# Side-chain requirements of a minibinder against a HicB family antitoxin

The target is a type II toxin-antitoxin system HicB family antitoxin from Desulfovibrionales, or possibly one domain of it: MNTTDNSMTYKGYTTVIKFSAEDDCLIGHLIGFNDIVGFHGDSVEEIRKAFEEAVDFYIESCAKAGRKPNKPYSGRVTLRLPPELHAKLAVQAKASGSSLNNWMVKALDTVTQQQHL

The starting design is a minibinder of 75 residues: PEESYEFFVEVAKERGAKPIYEGEFKNHRMTAFLLKSGRALAIIFDKKTELLEFLFFGSEEDFENRLDRIEAELN

Predicted starting complex, target first:
């Protein structure tokens, strides 16, 4: 299970909150979006208010457009990998007869299923 | 897509947000607002991925303090 105590939910939207040492504040992003909805705050109260304002803005905007509040995940993601890891993955994928993408998808699917055991 | 960017920019204006920044970059567009709540909102469009980013800052000053880093990332 990949659930943590650092999440918040508001009107069906979820965020995971983390500390940013670089900015000396709390940060969060909405989960389940293709687009990025980010916010930050110096305290739990401030980041909660920012999170709720972000959700309210998004819902209202979608309603005005007659659009669904969420977009489906496209399934596309861009990764930045350490060069050494990238090389290992490419070799493993070729050895298995798979594209790098297919190999990685299978590995990630396996890992996420194990977390539910 | 870019039409969604333009739509969300218009929605912010309709909510009474005050435009405080607009920029065009090689691969991005950005419009930022001072919201009625006192927070700032930057709406960023990535021309290559066609995805949007909505960044909520604690204030206009918070946005302005981070703007140089944002512009460097978008160029």
């Amino acid at each position: 299970m990949n659930t943590t105590d650092n999440s918040m939910t508001y009107k069906g939207y979820t965020t995971v909150i983390k500390f940013s040492a670089e900015d000396d504040c709390l940060i969060g992003h909405l989960i389940g979006f293709n687009d990025i909805v980010g916010f930050h705050g110096d305290s739990v109260e401030e980041i909660r208010k920012a999170f709720e304002e972000a959700v309210d803005f998004y819902i209202e905007s979608c309603a005005k457009a007659g659009r669904k509040p969420n977009k489906p995940y496209s399934g596309r993601v861009t990764l930045r990998l350490p060069p050494e890891l990238h090389a290992k993955l490419a070799v493993q994928a070729k050895a298995s007869g798979s594209s790098l993408n297919n190999w990685m998808v299978k590995a990630l699917d396996t890992v996420t299923q194990q977390q539910h055991l | 897509p870019e039409e969604s960017y333009e739509f969300f920019v218009e929605v912010a204006k309709e909510r009474g947000a005050k435009p405080i920044y607009e920029g065009e970059f090689k691969n991005h567009r950005m419009t930022a607002f001072l919201l009625k709540s006192g927070r700032a909102l930057a709406i960023i469009f990535d021309k290559k991925t066609e995805l949007l980013e909505f960044l909520f800052f604690g204030s206009e000053e918070d946005f302005e303090n981070r703007l140089d880093r944002i512009e460097a990332e978008l160029n």

The site consists of a target strand, running through Ile36 to His40, and a neighbouring target helix bearing Glu53, Phe57, Glu60 and Lys64. The binder's fourth strand pairs with the strand, its first helix lies against the helix, and its second helix reaches target Glu22 and Asp23. All structures here are predicted, and every outcome is computed from their interfaces rather than measured. Each step mutates the current lead, the best design so far, and is compared with it. Residues belong to the binder unless assigned to the target.

Step 1. F57L, in the fourth strand, gives a large predicted gain. Both the old phenylalanine and the new leucine rest against target His40, so the contacts do not explain the difference, although the smaller aliphatic side chain may fit there more easily. This variant becomes the current lead.

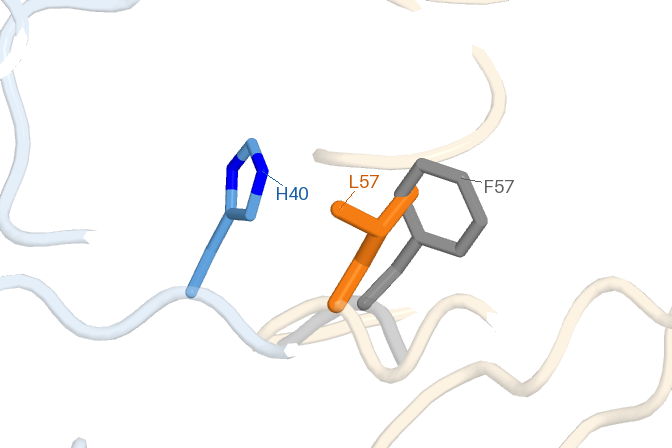
F57L beside target His40, with the old side chain in gray, the new one in orange and the target in blue. Only one of the repeated predictions is pictured each time, with dashes for its possible hydrogen bonds; the text follows the consensus of the predictions, so the two can differ.

Step 2. A12L/R66D, altering both helices, is predicted to destabilize the complex greatly. In the current lead, Ala12 grazes target Phe57 and Arg66 forms a salt bridge with target Asp23; the variant cannot be placed reliably on the target. Crowding by leucine and repulsion between the aspartates are both plausible causes, and the pair is discarded.

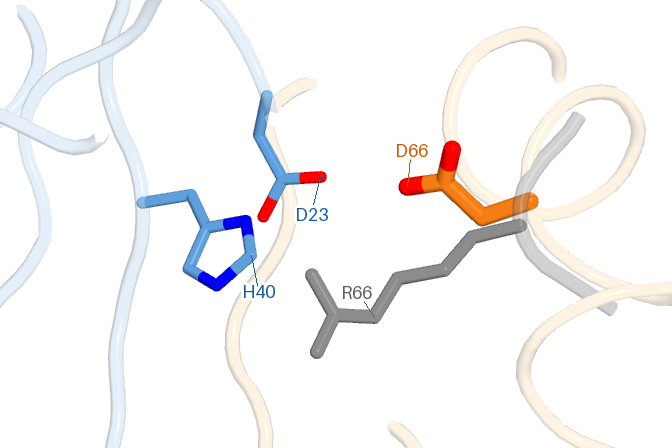
R66D with target Asp23 and His40.

Step 3. E14K/L35S, in the first helix and second strand, brings a large predicted loss and is dropped. The salt bridge from Glu14 to target Lys64 gives way to a marginal contact between two lysines, and Val11 also loses that target residue. Ser35 lacks the light contact of Leu35 with target Glu53. The charge reversal may be responsible, but so may the removal of a hydrophobic side chain from the sheet.

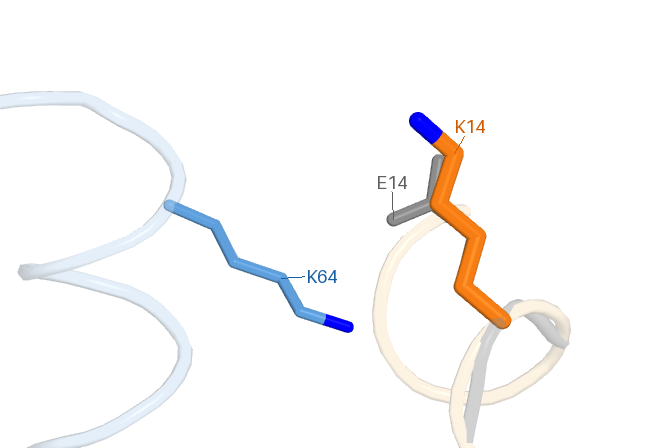
E14K with target Lys64.

Step 4. Shortening a fourth-strand side chain by L52A results in a predicted loss. Alanine keeps the backbone hydrogen bonds to target Asp35 and Ile36 but no longer packs against the aspartate, which suggests that the leucine side chain adds something beyond strand pairing. New packing by Val11 and Glu14 does not compensate, and Leu52 stays.

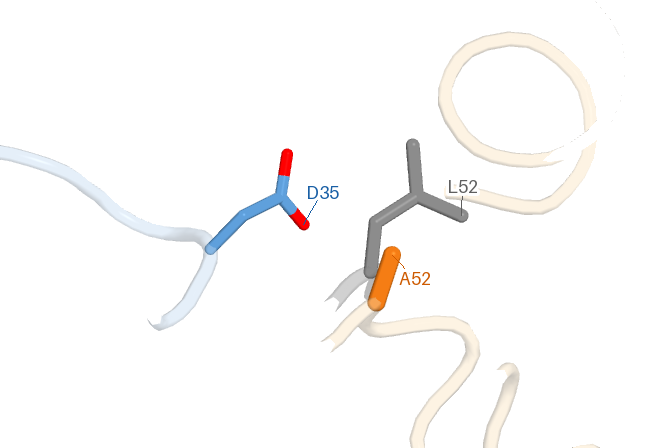
L52A with target Asp35.

Step 5. A12G, in the first helix, is predicted to destabilize the complex. The faint contact with target Phe57 disappears, as do the Glu14 salt bridge to target Lys64 and the packing of Arg15 against target Glu60. Glycine favors helices less than alanine does and may loosen this whole segment, so the current lead stands.

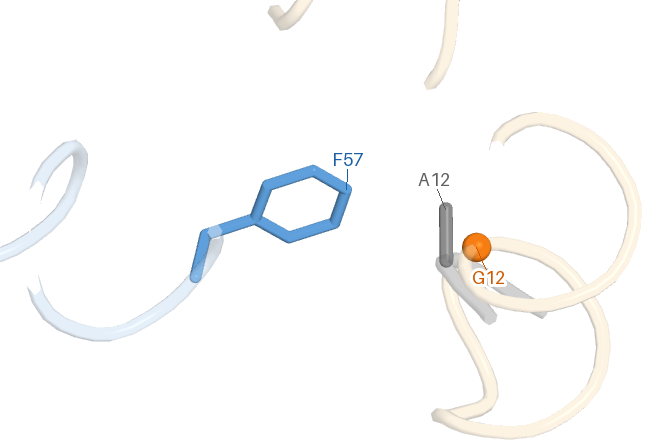
A12G with target Phe57.

Step 6. For L52V, in the fourth strand, the outcome is a predicted loss. Valine only brushes target Asp35 and Ile36, where leucine makes backbone hydrogen bonds, and Phe8 comes away from target Phe57. Although valine generally suits strands, it may be too short to seat this one against the target. Leucine is retained.

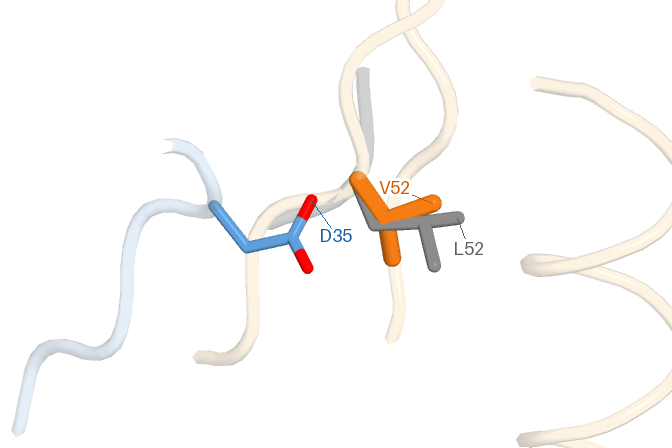
L52V with target Asp35.

Step 7. S4D, early in the first helix, leaves predicted stability about the same. Aspartate turns a glancing contact with target Arg67 into a salt bridge, while Ala12 gains and Phe8 loses packing against target Phe57. The charge pair may only just repay the cost of shedding water, and the mutation is not carried forward.

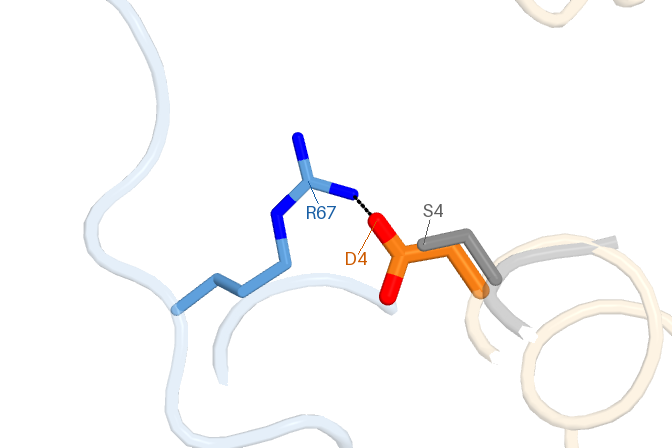
S4D with target Arg67.

Step 8. L35M, in the second strand, is predicted to be neutral. Methionine remains at the fringe of the interface, skimming target Glu53 and now also target Phe57. Val11 and Ala12 gain packing against that ring without evident benefit, and Leu35 is kept.

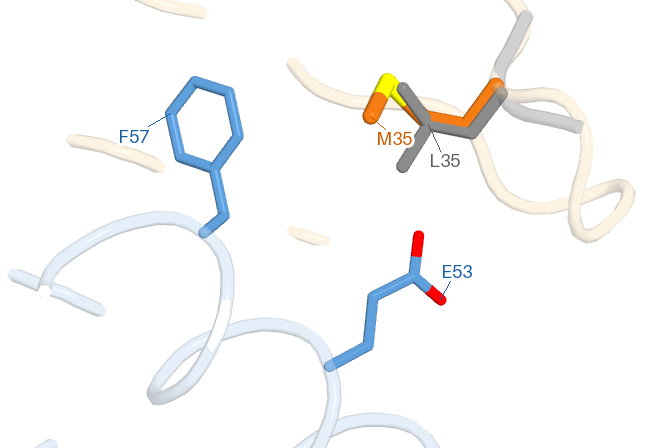
L35M with target Glu53 and Phe57.

Step 9. G58K, in the loop after the fourth strand, is predicted to stabilize the complex. Whereas glycine scarcely reaches target His40, lysine lies along target His40, Gly41 and Asp42 and forms a salt bridge with the last. Its long chain and positive tip appear to extend the interface to an acidic patch. The mutation joins F57L in the current lead.

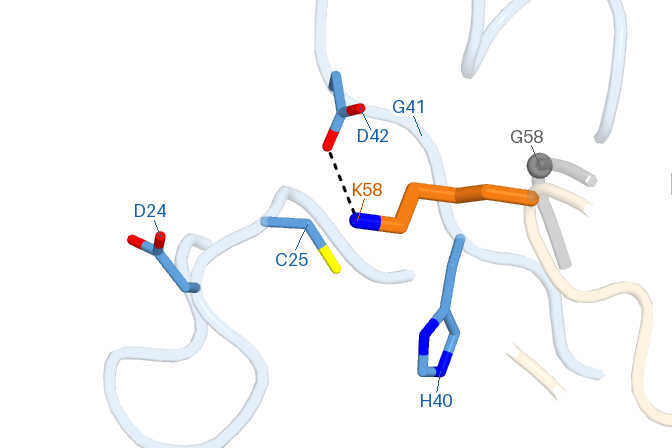
G58K with target Asp24, Cys25, His40, Gly41 and Asp42.

Step 10. With L51M, in the fourth strand, there is no appreciable predicted change. Methionine rests against target Asn34 just as leucine does, suggesting that either hydrophobic chain serves here. The current lead is unchanged.

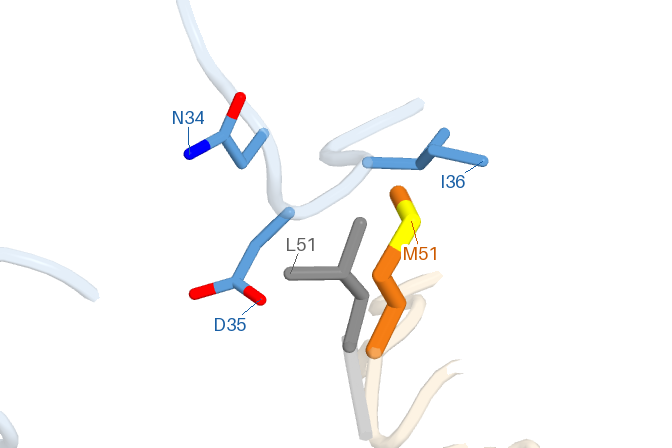
L51M with target Asn34, Asp35 and Ile36.

Step 11. F54L/L55G, in the middle of the fourth strand, yields a predicted gain. Leu54 preserves the backbone hydrogen bonds to target Ile36 and Gly38 and the packing against target Val37 and Phe57, while Gly55 gives up most of the contact with target Gly38. Elsewhere, Phe8 gains target Tyr58 and Val11 gains target Phe57 and Glu60, although Arg15 loses its packing on target Glu60 and Arg69 its salt bridge to target Asp23. Less bulk on the strand may let the first helix settle differently, but neither mutation can be credited alone. Both enter the current lead.

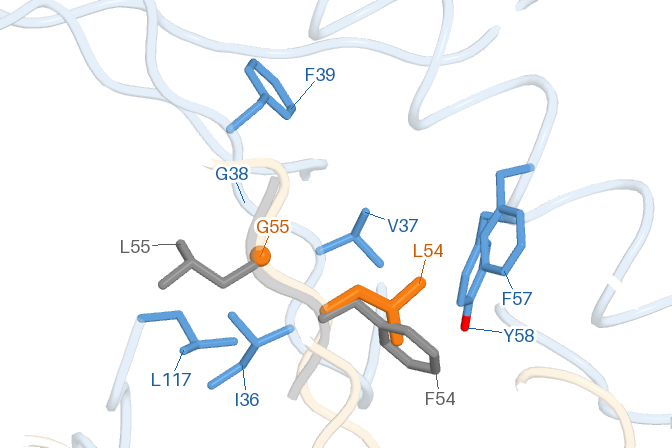
F54L/L55G with target Ile36 to Phe39, Phe57, Tyr58 and Leu117.

Step 12. E14P/I43F, in the first helix and third strand, produces a large predicted loss. Proline removes the salt bridge to target Lys64 and probably distorts the helix, since it cannot donate a backbone hydrogen bond. Phe43 meets target Phe57 as isoleucine does, but with more bulk. Nearby contacts rearrange: Phe8 trades target Cys62 for target Phe57, and Ser37 loses its hydrogen bond to target Glu53. Either mutation could be the cause, and neither is kept.

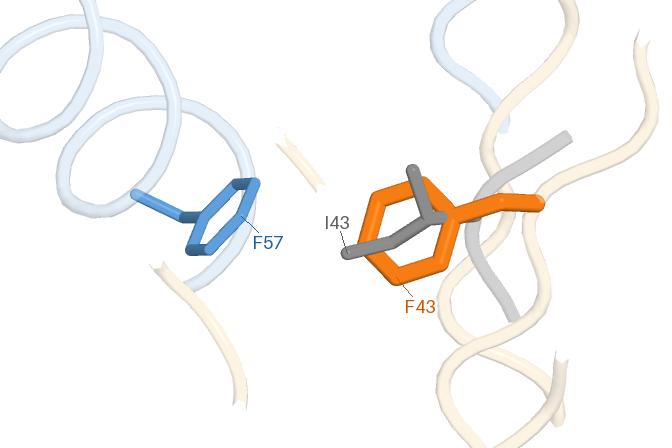
I43F with target Phe57.

Step 13. F7L, in the first helix, gives neither a predicted gain nor a loss. Leucine covers target Lys64 and Ala65 as phenylalanine does, so an aromatic ring seems unnecessary for this contact. Phe7 remains in the current lead.

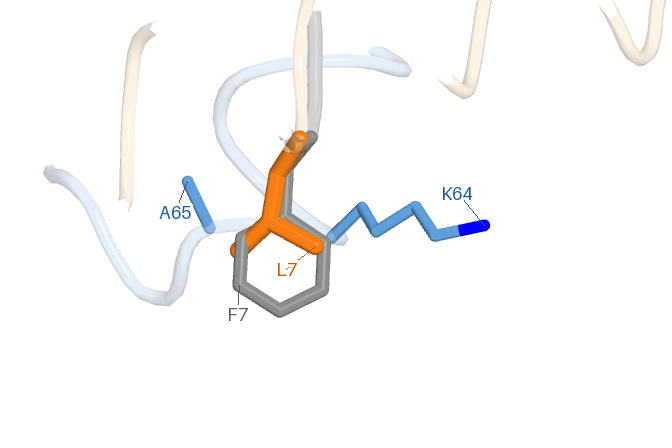
F7L with target Lys64 and Ala65.

Step 14. A12V, in the first helix, is predicted to destabilize the complex. Ala12 already packs against target Phe57 in the current lead, and valine does too, but Phe8 loses target Cys62 and Val11 loses target Glu60 and Lys64. Contacts gained by Phe7 and Arg69 do not make up for this. The branched side chain probably displaces the helix, and alanine stays.

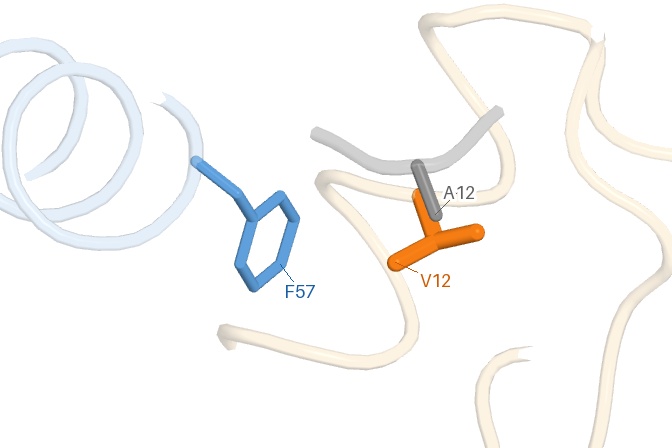
A12V with target Phe57.

Step 15. Predicted stability is essentially unaltered by L41M, in the third strand. Both side chains lie against target Phe57, and Phe8 regains contact with that ring. The position appears to accept either medium-sized hydrophobic residue, and the mutation is not adopted.

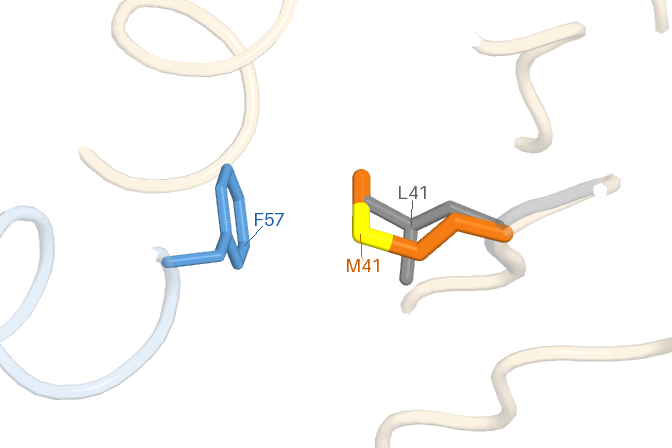
L41M with target Phe57.

Step 16. R15A, in the first helix, is neutral in the prediction. Alanine gives up a salt bridge to target Glu60, a hydrogen bond to the backbone of target Asp56 and packing against target Phe57. These losses do not explain the result; perhaps the cost of immobilizing arginine cancels its contacts. The current lead keeps Arg15.

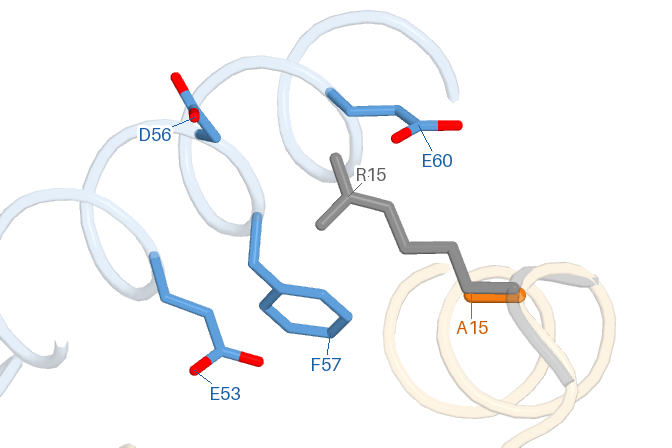
R15A with target Glu53, Asp56, Phe57 and Glu60.

Step 17. K58F, in the loop after the fourth strand, leads to a predicted loss. Phenylalanine covers the same target residues as lysine, Cys25, His40, Gly41 and Asp42, but cannot form the salt bridge, and Arg66 stops packing against target Asp23. Charge, and not simply added surface, therefore seems to matter at this position. Lys58 is retained.

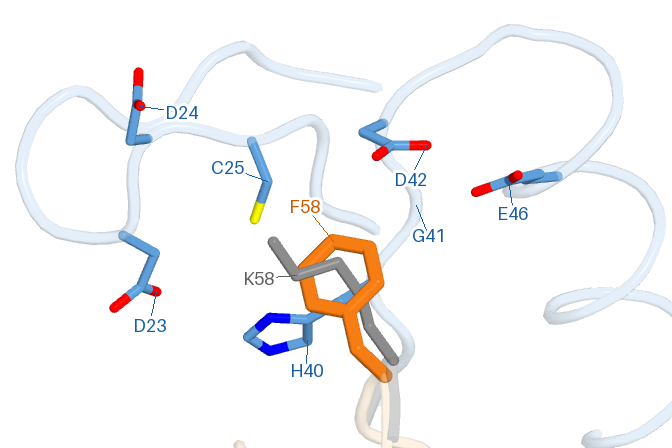
K58F with target residues including Cys25, His40, Gly41 and Asp42.

Step 18. R15N, in the first helix, makes little predicted difference and is not taken up. Asparagine replaces the contacts of arginine with a hydrogen bond to target Glu60. Since arginine, alanine and asparagine fare alike, this side chain appears to contribute little overall.

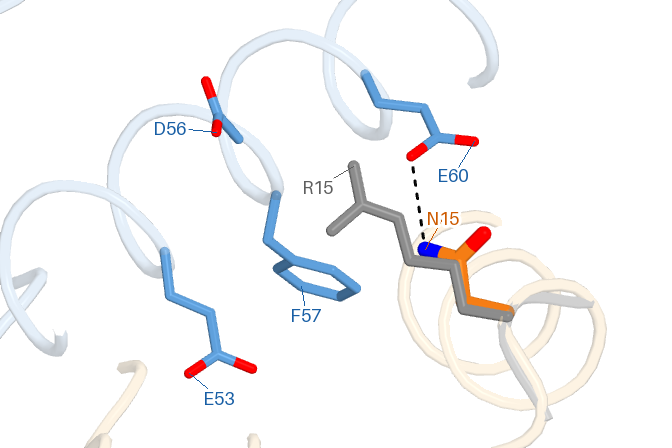
R15N with target Glu53, Asp56, Phe57 and Glu60.

The best design is the lead from step 11, which carries F54L/L55G/F57L/G58K and shows a large predicted gain over the start, with a confidently modelled interface. Its sequence is: PEESYEFFVEVAKERGAKPIYEGEFKNHRMTAFLLKSGRALAIIFDKKTELLELGFLKSEEDFENRLDRIEAELN

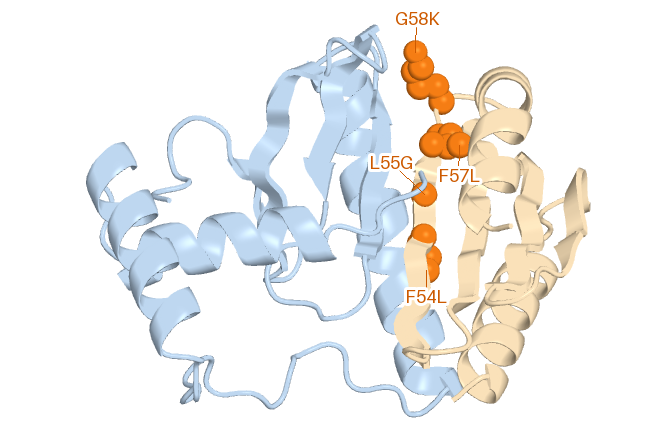
The final complex, with the target in pale blue, the binder in pale orange and the side chains that differ from the start as orange spheres.

The predictions favor a binder that pairs its fourth strand with the target backbone from Asp35 to His40, through Leu52, Leu54 and Phe56. Leucine is preferred to alanine or valine at position 52 and to phenylalanine at 57, and Leu54 with Gly55 is favored as a pair. Just beyond the strand, lysine at 58, facing target Asp42, does better than glycine or phenylalanine. Target Phe57 is the hydrophobic centre of the modelled site, surrounded by the binder's Val11, Ala12, Leu41, Ile43, Leu54 and Phe56, and position 12 is best served by alanine, with both glycine and valine giving predicted losses.

Conservative hydrophobic exchanges at positions 7, 35, 41 and 51 are tolerated, and salt bridges from positions 4 and 15 add little predicted stability. The salt bridges from Glu14 to target Lys64 and from Arg66 to target Asp23 are prudent to keep, although both positions are changed only in double mutants. With that caution, the predictions argue against reversing those charges, placing glycine or proline in the first helix, or adding bulk beside target Phe57.